The target is the RCK C-terminal domain of the uncharacterized transporter CE0595 from Corynebacterium efficiens.

Target sequence: LGGECDTKIEDTELVYSRFTVSNPDIVGRTVAELDPVANGFMIARIRQGDTEIVPHRDTVLNYSDRVRVVAAPGRMGEVRRFLGD

Starting minibinder sequence: HVSPIKLIFAAFIIIVKEDGLSKKFKKKLIKAIEKYEKNPKKALKELIKIAEKEGNKALKYALENLYGYVKSEKEKEEAERELKKLKKILER

Predicted structure:
Amino acid sequence: LGGECDTKIEDTELVYSRFTVSNPDIVGRTVAELDPVANGFMIARIRQGDTEIVPHRDTVLNYSDRVRVVAAPGRMGEVRRFLGD
Amino acid sequence: HVSPIKLIFAAFIIIVKEDGLSKKFKKKLIKAIEKYEKNPKKALKELIKIAEKEGNKALKYALENLYGYVKSEKEKEEAERELKKLKKILER
């Protein structure tokens, strides 16, 4: 298992997990262009090297970005494949 | 399937807990939720303005996404419930 186990988010039915971006179809696209909500997830945090940023609509996903993703527990496999992890 | 509204609010909760928002900023958010308790669309609009003024792009992004998903009466009721939950988290 490449990613860590899912972590429950307090006061929700959702979990978060960490993935590495490597899908060439999404590299270079902005968060807005990816429309994560339509794909069943939300990006809460992005780490680029040693810098941790909080995503916004214009944030570009780069190869090797480490993303912290919120989704339903059963959706994380699909999210992993979407990101290329 | 988790609703888009719940998904976005969960990300919002993470942002709020981890960004270390100032007490003053949190107070403004709480007041907006309280003022528009019965009108989640207005509450969200006010929250977007507050986030923009504070320069918090991540919070603004999450709130704008949420605003776009709150259209039907069912979605407004769901947003009202999630905003109430958010207020409690901001208070503690």
């Amino acid at each position: 298992l490449g990613g860590e186990c899912d972590t429950k988010i307090e006061d929700t039915e959702l979990v978060y997990s960490r993935f590495t971006v490597s899908n060439p179809d999404i590299v270079g696209r902005t968060v807005a262009e990816l429309d994560p909500v339509a794909n069943g997830f939300m990006i809460a945090r992005i780490r680029q090297g040693d810098t941790e940023i909080v995503p916004h609509r214009d944030t570009v996903l780069n190869y090797s970005d480490r993303v912290r993703v919120v989704a339903a527990p059963g959706r994380m496999g699909e999210v992993r494949r979407f990101l290329g992890d | 399937h988790v609703s888009p509204i719940k998904l976005i609010f969960a990300a919002f909760i993470i942002i709020v807990k981890e960004d270390g928002l100032s007490k003053k900023f949190k107070k403004k958010l709480i007041k907006a939720i309280e003022k528009y308790e019965k009108n989640p669309k207005k509450a969200l609009k006010e929250l977007i303005k507050i986030a923009e003024k504070e320069g918090n792009k991540a919070l603004k992004y999450a709130l704008e996404n949420l605003y776009g998903y709150v259209k039907s009466e069912k979605e407004k009721e769901e947003a009202e419930r999630e905003l109430k939950k958010l207020k409690k988290i901001l208070e503690r």

Every structure and binding outcome described here is a computational prediction, not a measurement.

## Mutant 1

Q: Might the D19F/E64W mutant be expected to bind more poorly than its parent, the starting design?

A: No; predicted binding is similar, so the parent stays. In binder helix 1, D19 forms a salt bridge with target R45, whereas F19 lies against target R45, I53 and V54. The new packing may offset the lost charge pair. In helix 4, E64 only grazes target R57, and W64 finds no lasting partner.

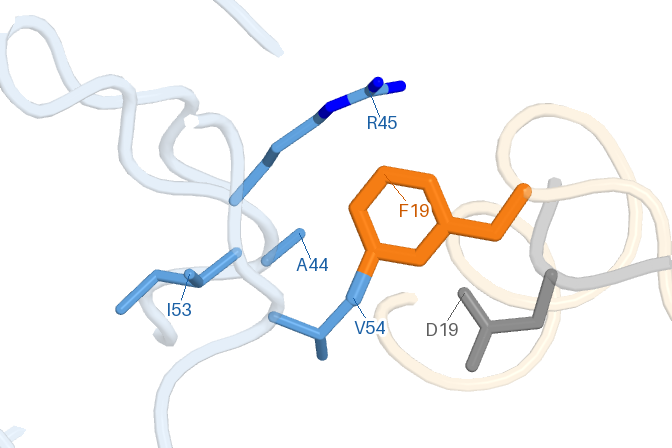
D19F beside target A44, R45, I53 and V54, with the old side chain gray, the new one orange and target residues blue. Dashes in these pictures mark polar contacts in a single prediction; the text goes by what most predictions agree on, which may be fewer bonds.

## Mutant 2

Q: Up, down or flat: how does Y69R/I89V affect predicted binding?

A: Flat, and neither edit is kept. In binder helix 4, R69 retains tyrosine's contact with target V37 and adds a salt bridge to target D35. Binder E18, however, loses its bridge to target R45, possibly cancelling the gain. Binder position 89, in helix 5, only brushes target D11 either way.

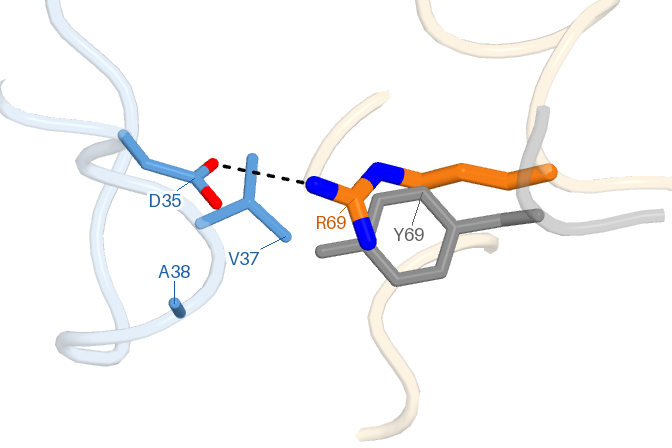
Y69R with target D35, V37 and A38.

## Mutant 3

Q: Does H1Q/V2F/A58Y improve predicted binding?

A: No, it stays about the same, and the parent stands. Binder position 1 remains off the interface, while its loop neighbor at position 2 moves from target L14 and A72 to V37 and G40. In helix 4, A58Y trades target V54 for A44 and R45, hydrogen bonding to the A44 backbone. Binder E18 again loses its bridge to target R45, so contacts seem mostly to be exchanged.

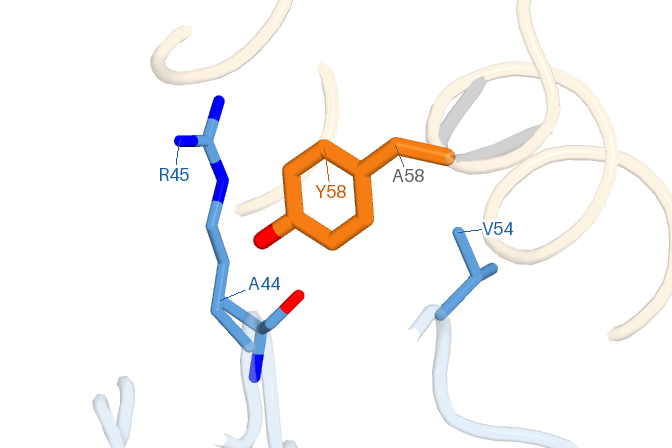
A58Y near target A44, R45 and V54, with the old binder laid onto the new pose.

## Mutant 4

Q: Should we expect poorer binding from P4A/Y61D?

A: No; predicted binding is far better, and this mutant becomes the parent. Binder position 4, in helix 1, touches target V37 before and after. In helix 4, Y61 spreads across target V31, M42, H56 and R57, whereas D61 meets only target V54. Binder A11, I13 and E18 gain packing against target A44, I9 and R68, respectively. Removing the bulky ring may let helix 1 settle better, although this pair cannot separate the two edits.

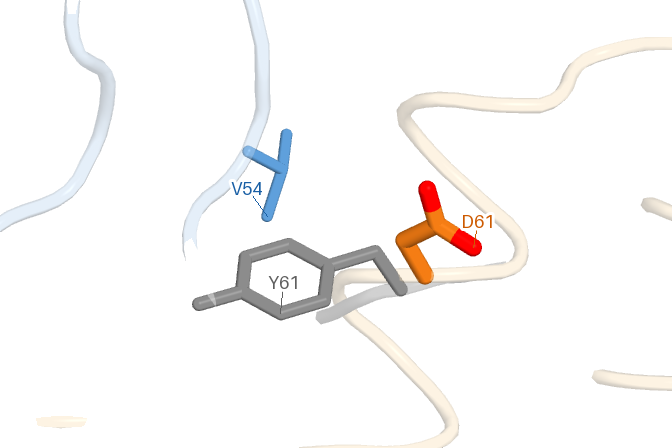
Y61D near target V54, with the old binder laid onto the new pose.

## Mutant 5

Q: Does V2I/K17H send predicted binding up or down, or leave it flat?

A: Down, so both edits are dropped. Binder I2 touches target L14 just as valine does. In helix 1, K17 packs against target E10 and forms a salt bridge with it, but H17 hardly reaches it. Histidine is shorter and usually neutral, which plausibly explains the decline.

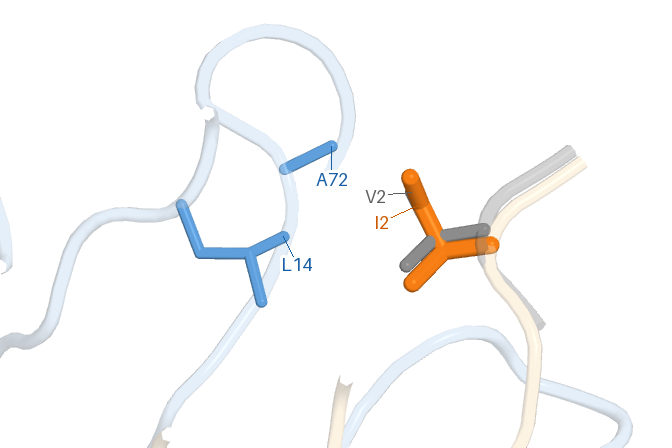
V2I with target L14 and A72.

## Mutant 6

Q: Is A4W/K6F/L7I predicted to make the binder bind better?

A: No, it is predicted to bind far worse, and the parent stays. All three edits lie in helix 1. W4 adds target M42 to alanine's V37 contact, and F6 rests on target L14, which lysine only skims. L7 lies against target G40, F41 and V70; I7 keeps V70 but swaps the others for L14 and M42. Binder V2, I13 and I15 lose packing, suggesting that the added bulk or altered branching disturbs the fit.

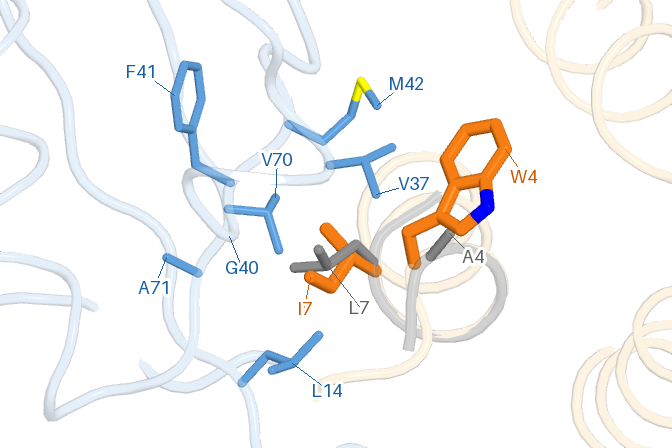
L7I and A4W with target L14, V37, G40, F41, M42 and V70.

## Mutant 7

Q: Might F12L/I14V/K88R be expected to weaken binding?

A: No; predicted binding improves, and all three edits pass into the new parent. In helix 1, V14 keeps isoleucine's contacts with target I9 and Y16 while exchanging target V70 for A44. Binder A10 gains contact with target L14. Binder positions 12 and 88 have no steady target partner before or after. Valine may nest more comfortably, but indirect help from the other edits remains possible.

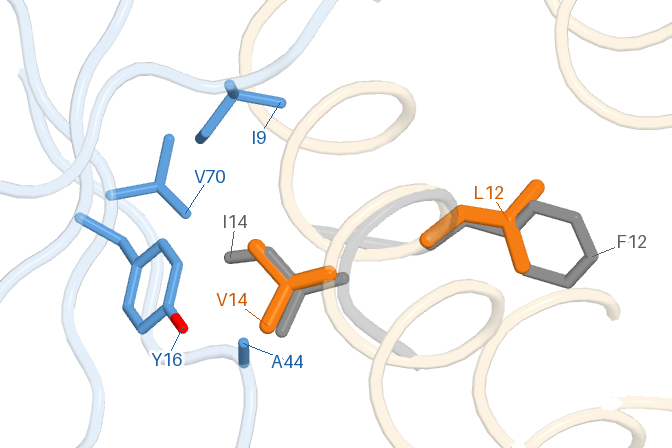
I14V and F12L with target I9, Y16, A44 and V70.

## Mutant 8

Q: Up, down or flat: what is the binding prediction for A4I/K6R?

A: Flat, leaving the parent unchanged. In helix 1, I4 reaches target P36 as well as V37, and R6 forms a salt bridge to target E13 that lysine lacks. Meanwhile, in helix 4, binder N65 loses its hydrogen bond to the target P55 backbone, and Y69 leaves target V37. Gains on one helix appear to balance losses on the other.

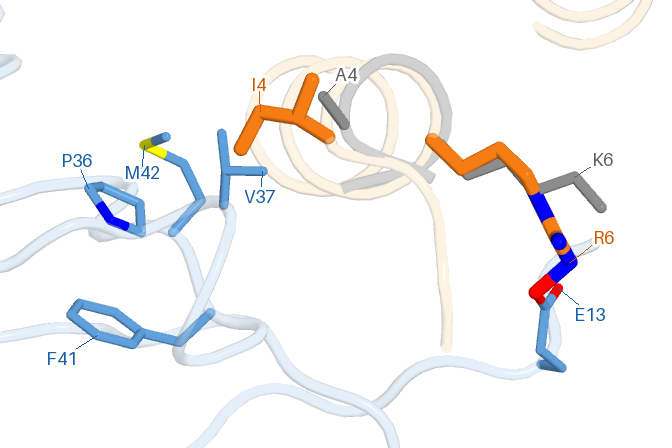
A4I and K6R with target E13, P36 and V37.

## Mutant 9

Q: Does V14F/G20K/K23P strengthen predicted binding?

A: No, it remains about level, and the edits are set aside. Binder F14 keeps valine's contacts with target Y16 and A44 and exchanges target I9 for R68. Binder positions 20, in a loop, and 23, in helix 2, stay off the interface. The ring seems to be accommodated at some cost, as binder L7 loses target V70.

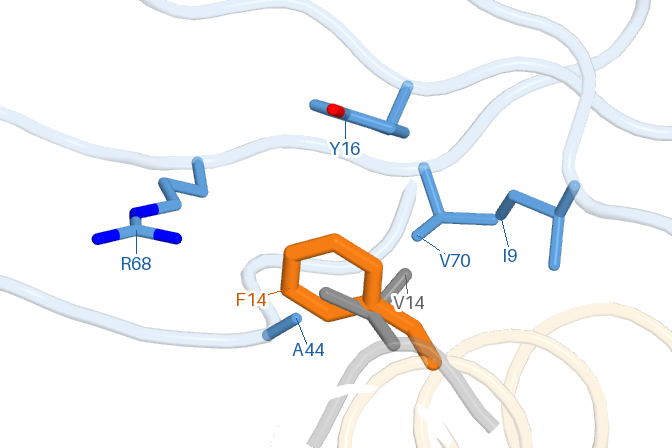
V14F with target I9, Y16, A44, R68 and V70.

## Mutant 10

Q: Would you expect the L7F/D61Y/Y69M mutant to bind more poorly?

A: Yes, far poorer binding is predicted, so the parent stays. Binder F7 keeps leucine's partners and adds target L14 and M42. Y61 retains aspartate's contact with target V54, adds P55 and H56, and hydrogen bonds to the P55 backbone. M69 gives up tyrosine's contact with target V37. Elsewhere, binder E18 loses its bridge to target R18 and its packing on R68. The larger rings may gain contacts at the expense of the overall fit, though no single edit can be blamed.

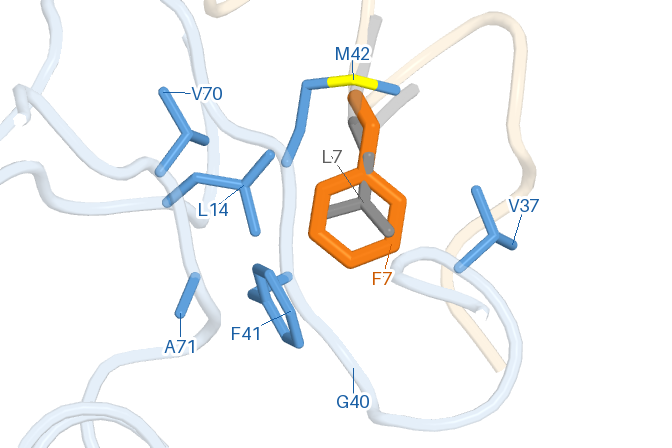
L7F with target L14, V37, G40, F41, M42 and V70.

## Mutant 11

Q: Up, down or flat: where does V14F/R88K take predicted binding?

A: Flat, and neither edit carries forward. Binder position 88, in helix 5, still has no steady target contact. F14 keeps target I9, Y16 and A44 and adds R68, but binder L7 again loses target V70, and K17 loses its bridge to target E10. Phenylalanine looks tolerated here without offering an advantage.

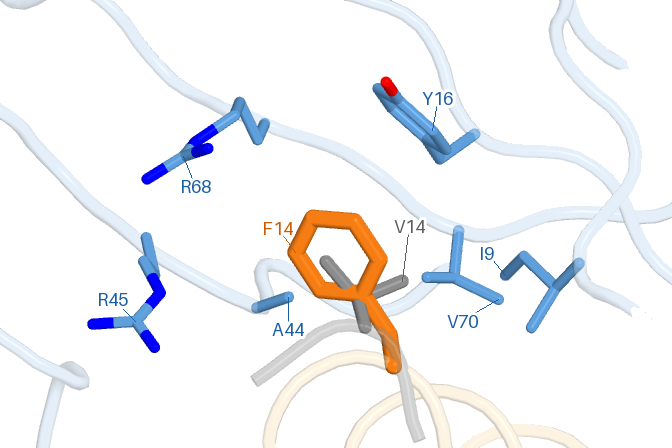
V14F with target I9, Y16, A44, R45 and R68.

## Mutant 12

Q: Does A4P/I15F/S22A give better predicted binding?

A: No, it is far worse, and the mutant is discarded. Binder position 4 still touches target V37, and loop position 22 stays off the interface. In helix 1, F15 adds target R45 to isoleucine's V54 contact. Binder E18 loses its bridge to that arginine, and N65 loses its hydrogen bond to target P55. The ring may crowd the charged patch, although its effect is not isolated.

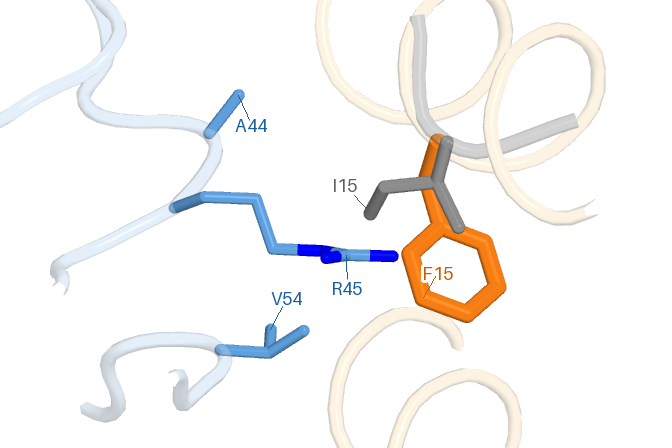
I15F with target A44, R45 and V54.

## Mutant 13

Q: Might A4P/L29I/L86F be expected to bind less well?

A: No; similar binding is predicted, and the parent remains. Binder P4 meets target V37 as alanine does, while positions 29 and 86, in helices 2 and 5, remain off the interface. Proline is often tolerated at the start of a helix. Its tolerance here hints that position 4 alone does not explain the large changes in mutants 4 and 12.

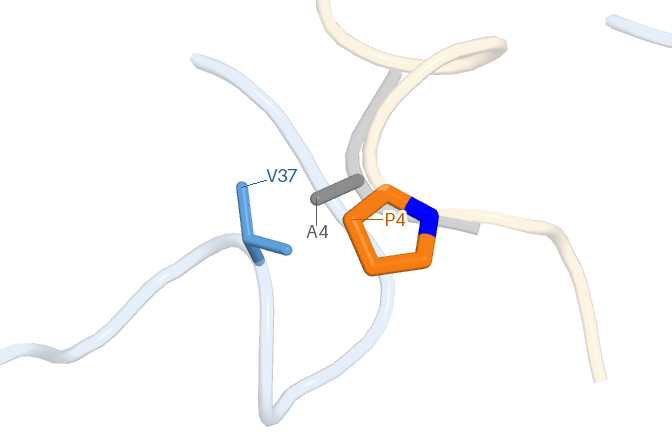
A4P beside target V37.

## Mutant 14

Q: Up, down or flat: how is I8G/A10G expected to affect binding?

A: Up, and this mutant becomes the parent. In helix 1, I8 rests on target M42 and A10 on target I9 and L14; the glycines only graze these residues. Binder L7 and Y69 now reach target M42. Trimming side chains may allow a closer approach, but glycine usually destabilizes helices, and the contacts explain the predicted gain only partly.

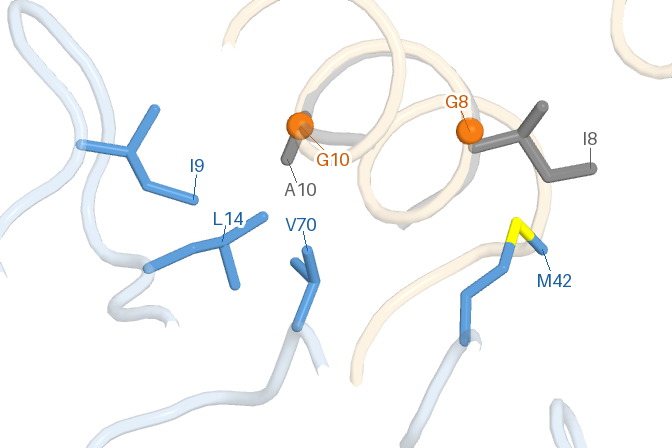
A10G and I8G with target I9, L14, M42 and V70.

## Mutant 15

Q: Is A11Y/V14G predicted to improve binding?

A: No, predicted binding is far worse, and the parent is retained. In helix 1, A11 touches only target A44, whereas Y11 also covers Y16, R68 and V70 and hydrogen bonds to R68. G14 loses valine's packing on target I9, Y16 and A44. The binder shifts, and its A4 and L7 leave target V37. Tyrosine may act as a wedge, the missing valine may remove an anchor, or both.

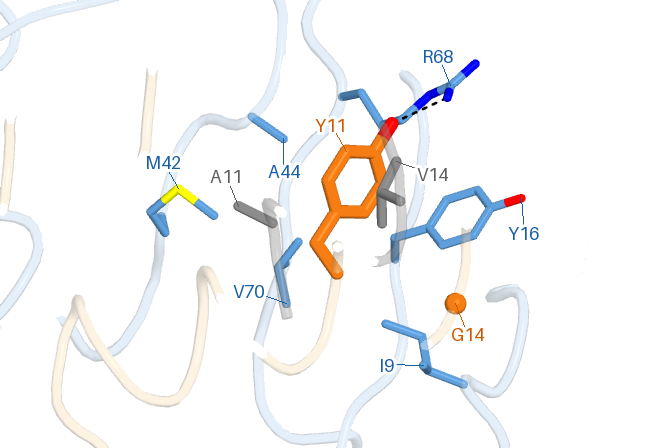
A11Y and V14G with target I9, Y16, A44, R68 and V70.

## Mutant 16

Q: Should V2F/E18W be expected to bind more poorly?

A: Yes, poorer binding is predicted, and neither edit is kept. In the binder's opening loop, F2 adds target E13 and A72 to valine's L14 contact. In helix 1, E18 forms salt bridges with target R18, R45 and R68, while neutral W18 instead lies against target L1 and Y16. Losing this charge match probably outweighs the new packing, even though binder D19 picks up target R68.

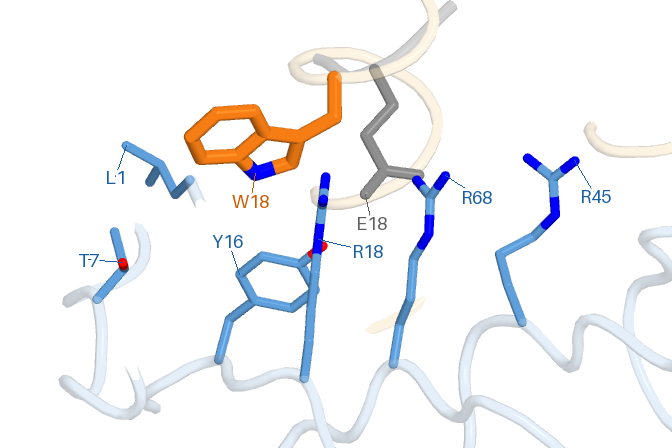
E18W with target L1, Y16, R18, R45 and R68.

## What the predictions favor

The best design is mutant 14, which carries P4A, I8G, A10G, F12L, I14V, Y61D and K88R. It has a confidently modelled interface and is predicted to bind far better than the start.

Final sequence: HVSAIKLGFGALIVIVKEDGLSKKFKKKLIKAIEKYEKNPKKALKELIKIAEKEGNKALKDALENLYGYVKSEKEKEEAERELKKLKRILER

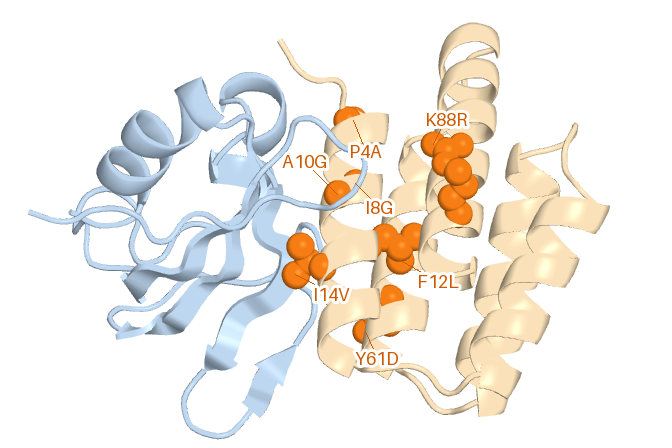
The final complex, with the target pale blue, the binder pale orange and side chains that differ from the start as orange spheres.

The predictions favor a binder whose helix 1 lays compact hydrophobic side chains across the target's strands and neighboring loops. Binder L7 covers target V37, G40, F41, M42 and V70; a small A11 fits against target A44; and V14 meets target I9, Y16 and A44. Binder I13 and I15 extend this surface, and glycines at 8 and 10 are favored as a pair.

Complementary charges complete the modelled interface. Binder E18 faces target R18, R45 and R68, supported by binder D19, while binder K17 and R92 pair with target E10 and D11. From helix 4, a short D61 touches target V54, N65 hydrogen bonds to the target P55 backbone, and Y69 rests on target M42.

Because every mutant combines edits, the cautions are inferences. The predictions discourage removing the charges at binder 17 and 18, replacing L7 with isoleucine or phenylalanine, cutting position 14 to glycine, and placing aromatic rings at 11, 15 or 61. They favor side chains that leave their neighbors well seated over those that simply touch more of the target.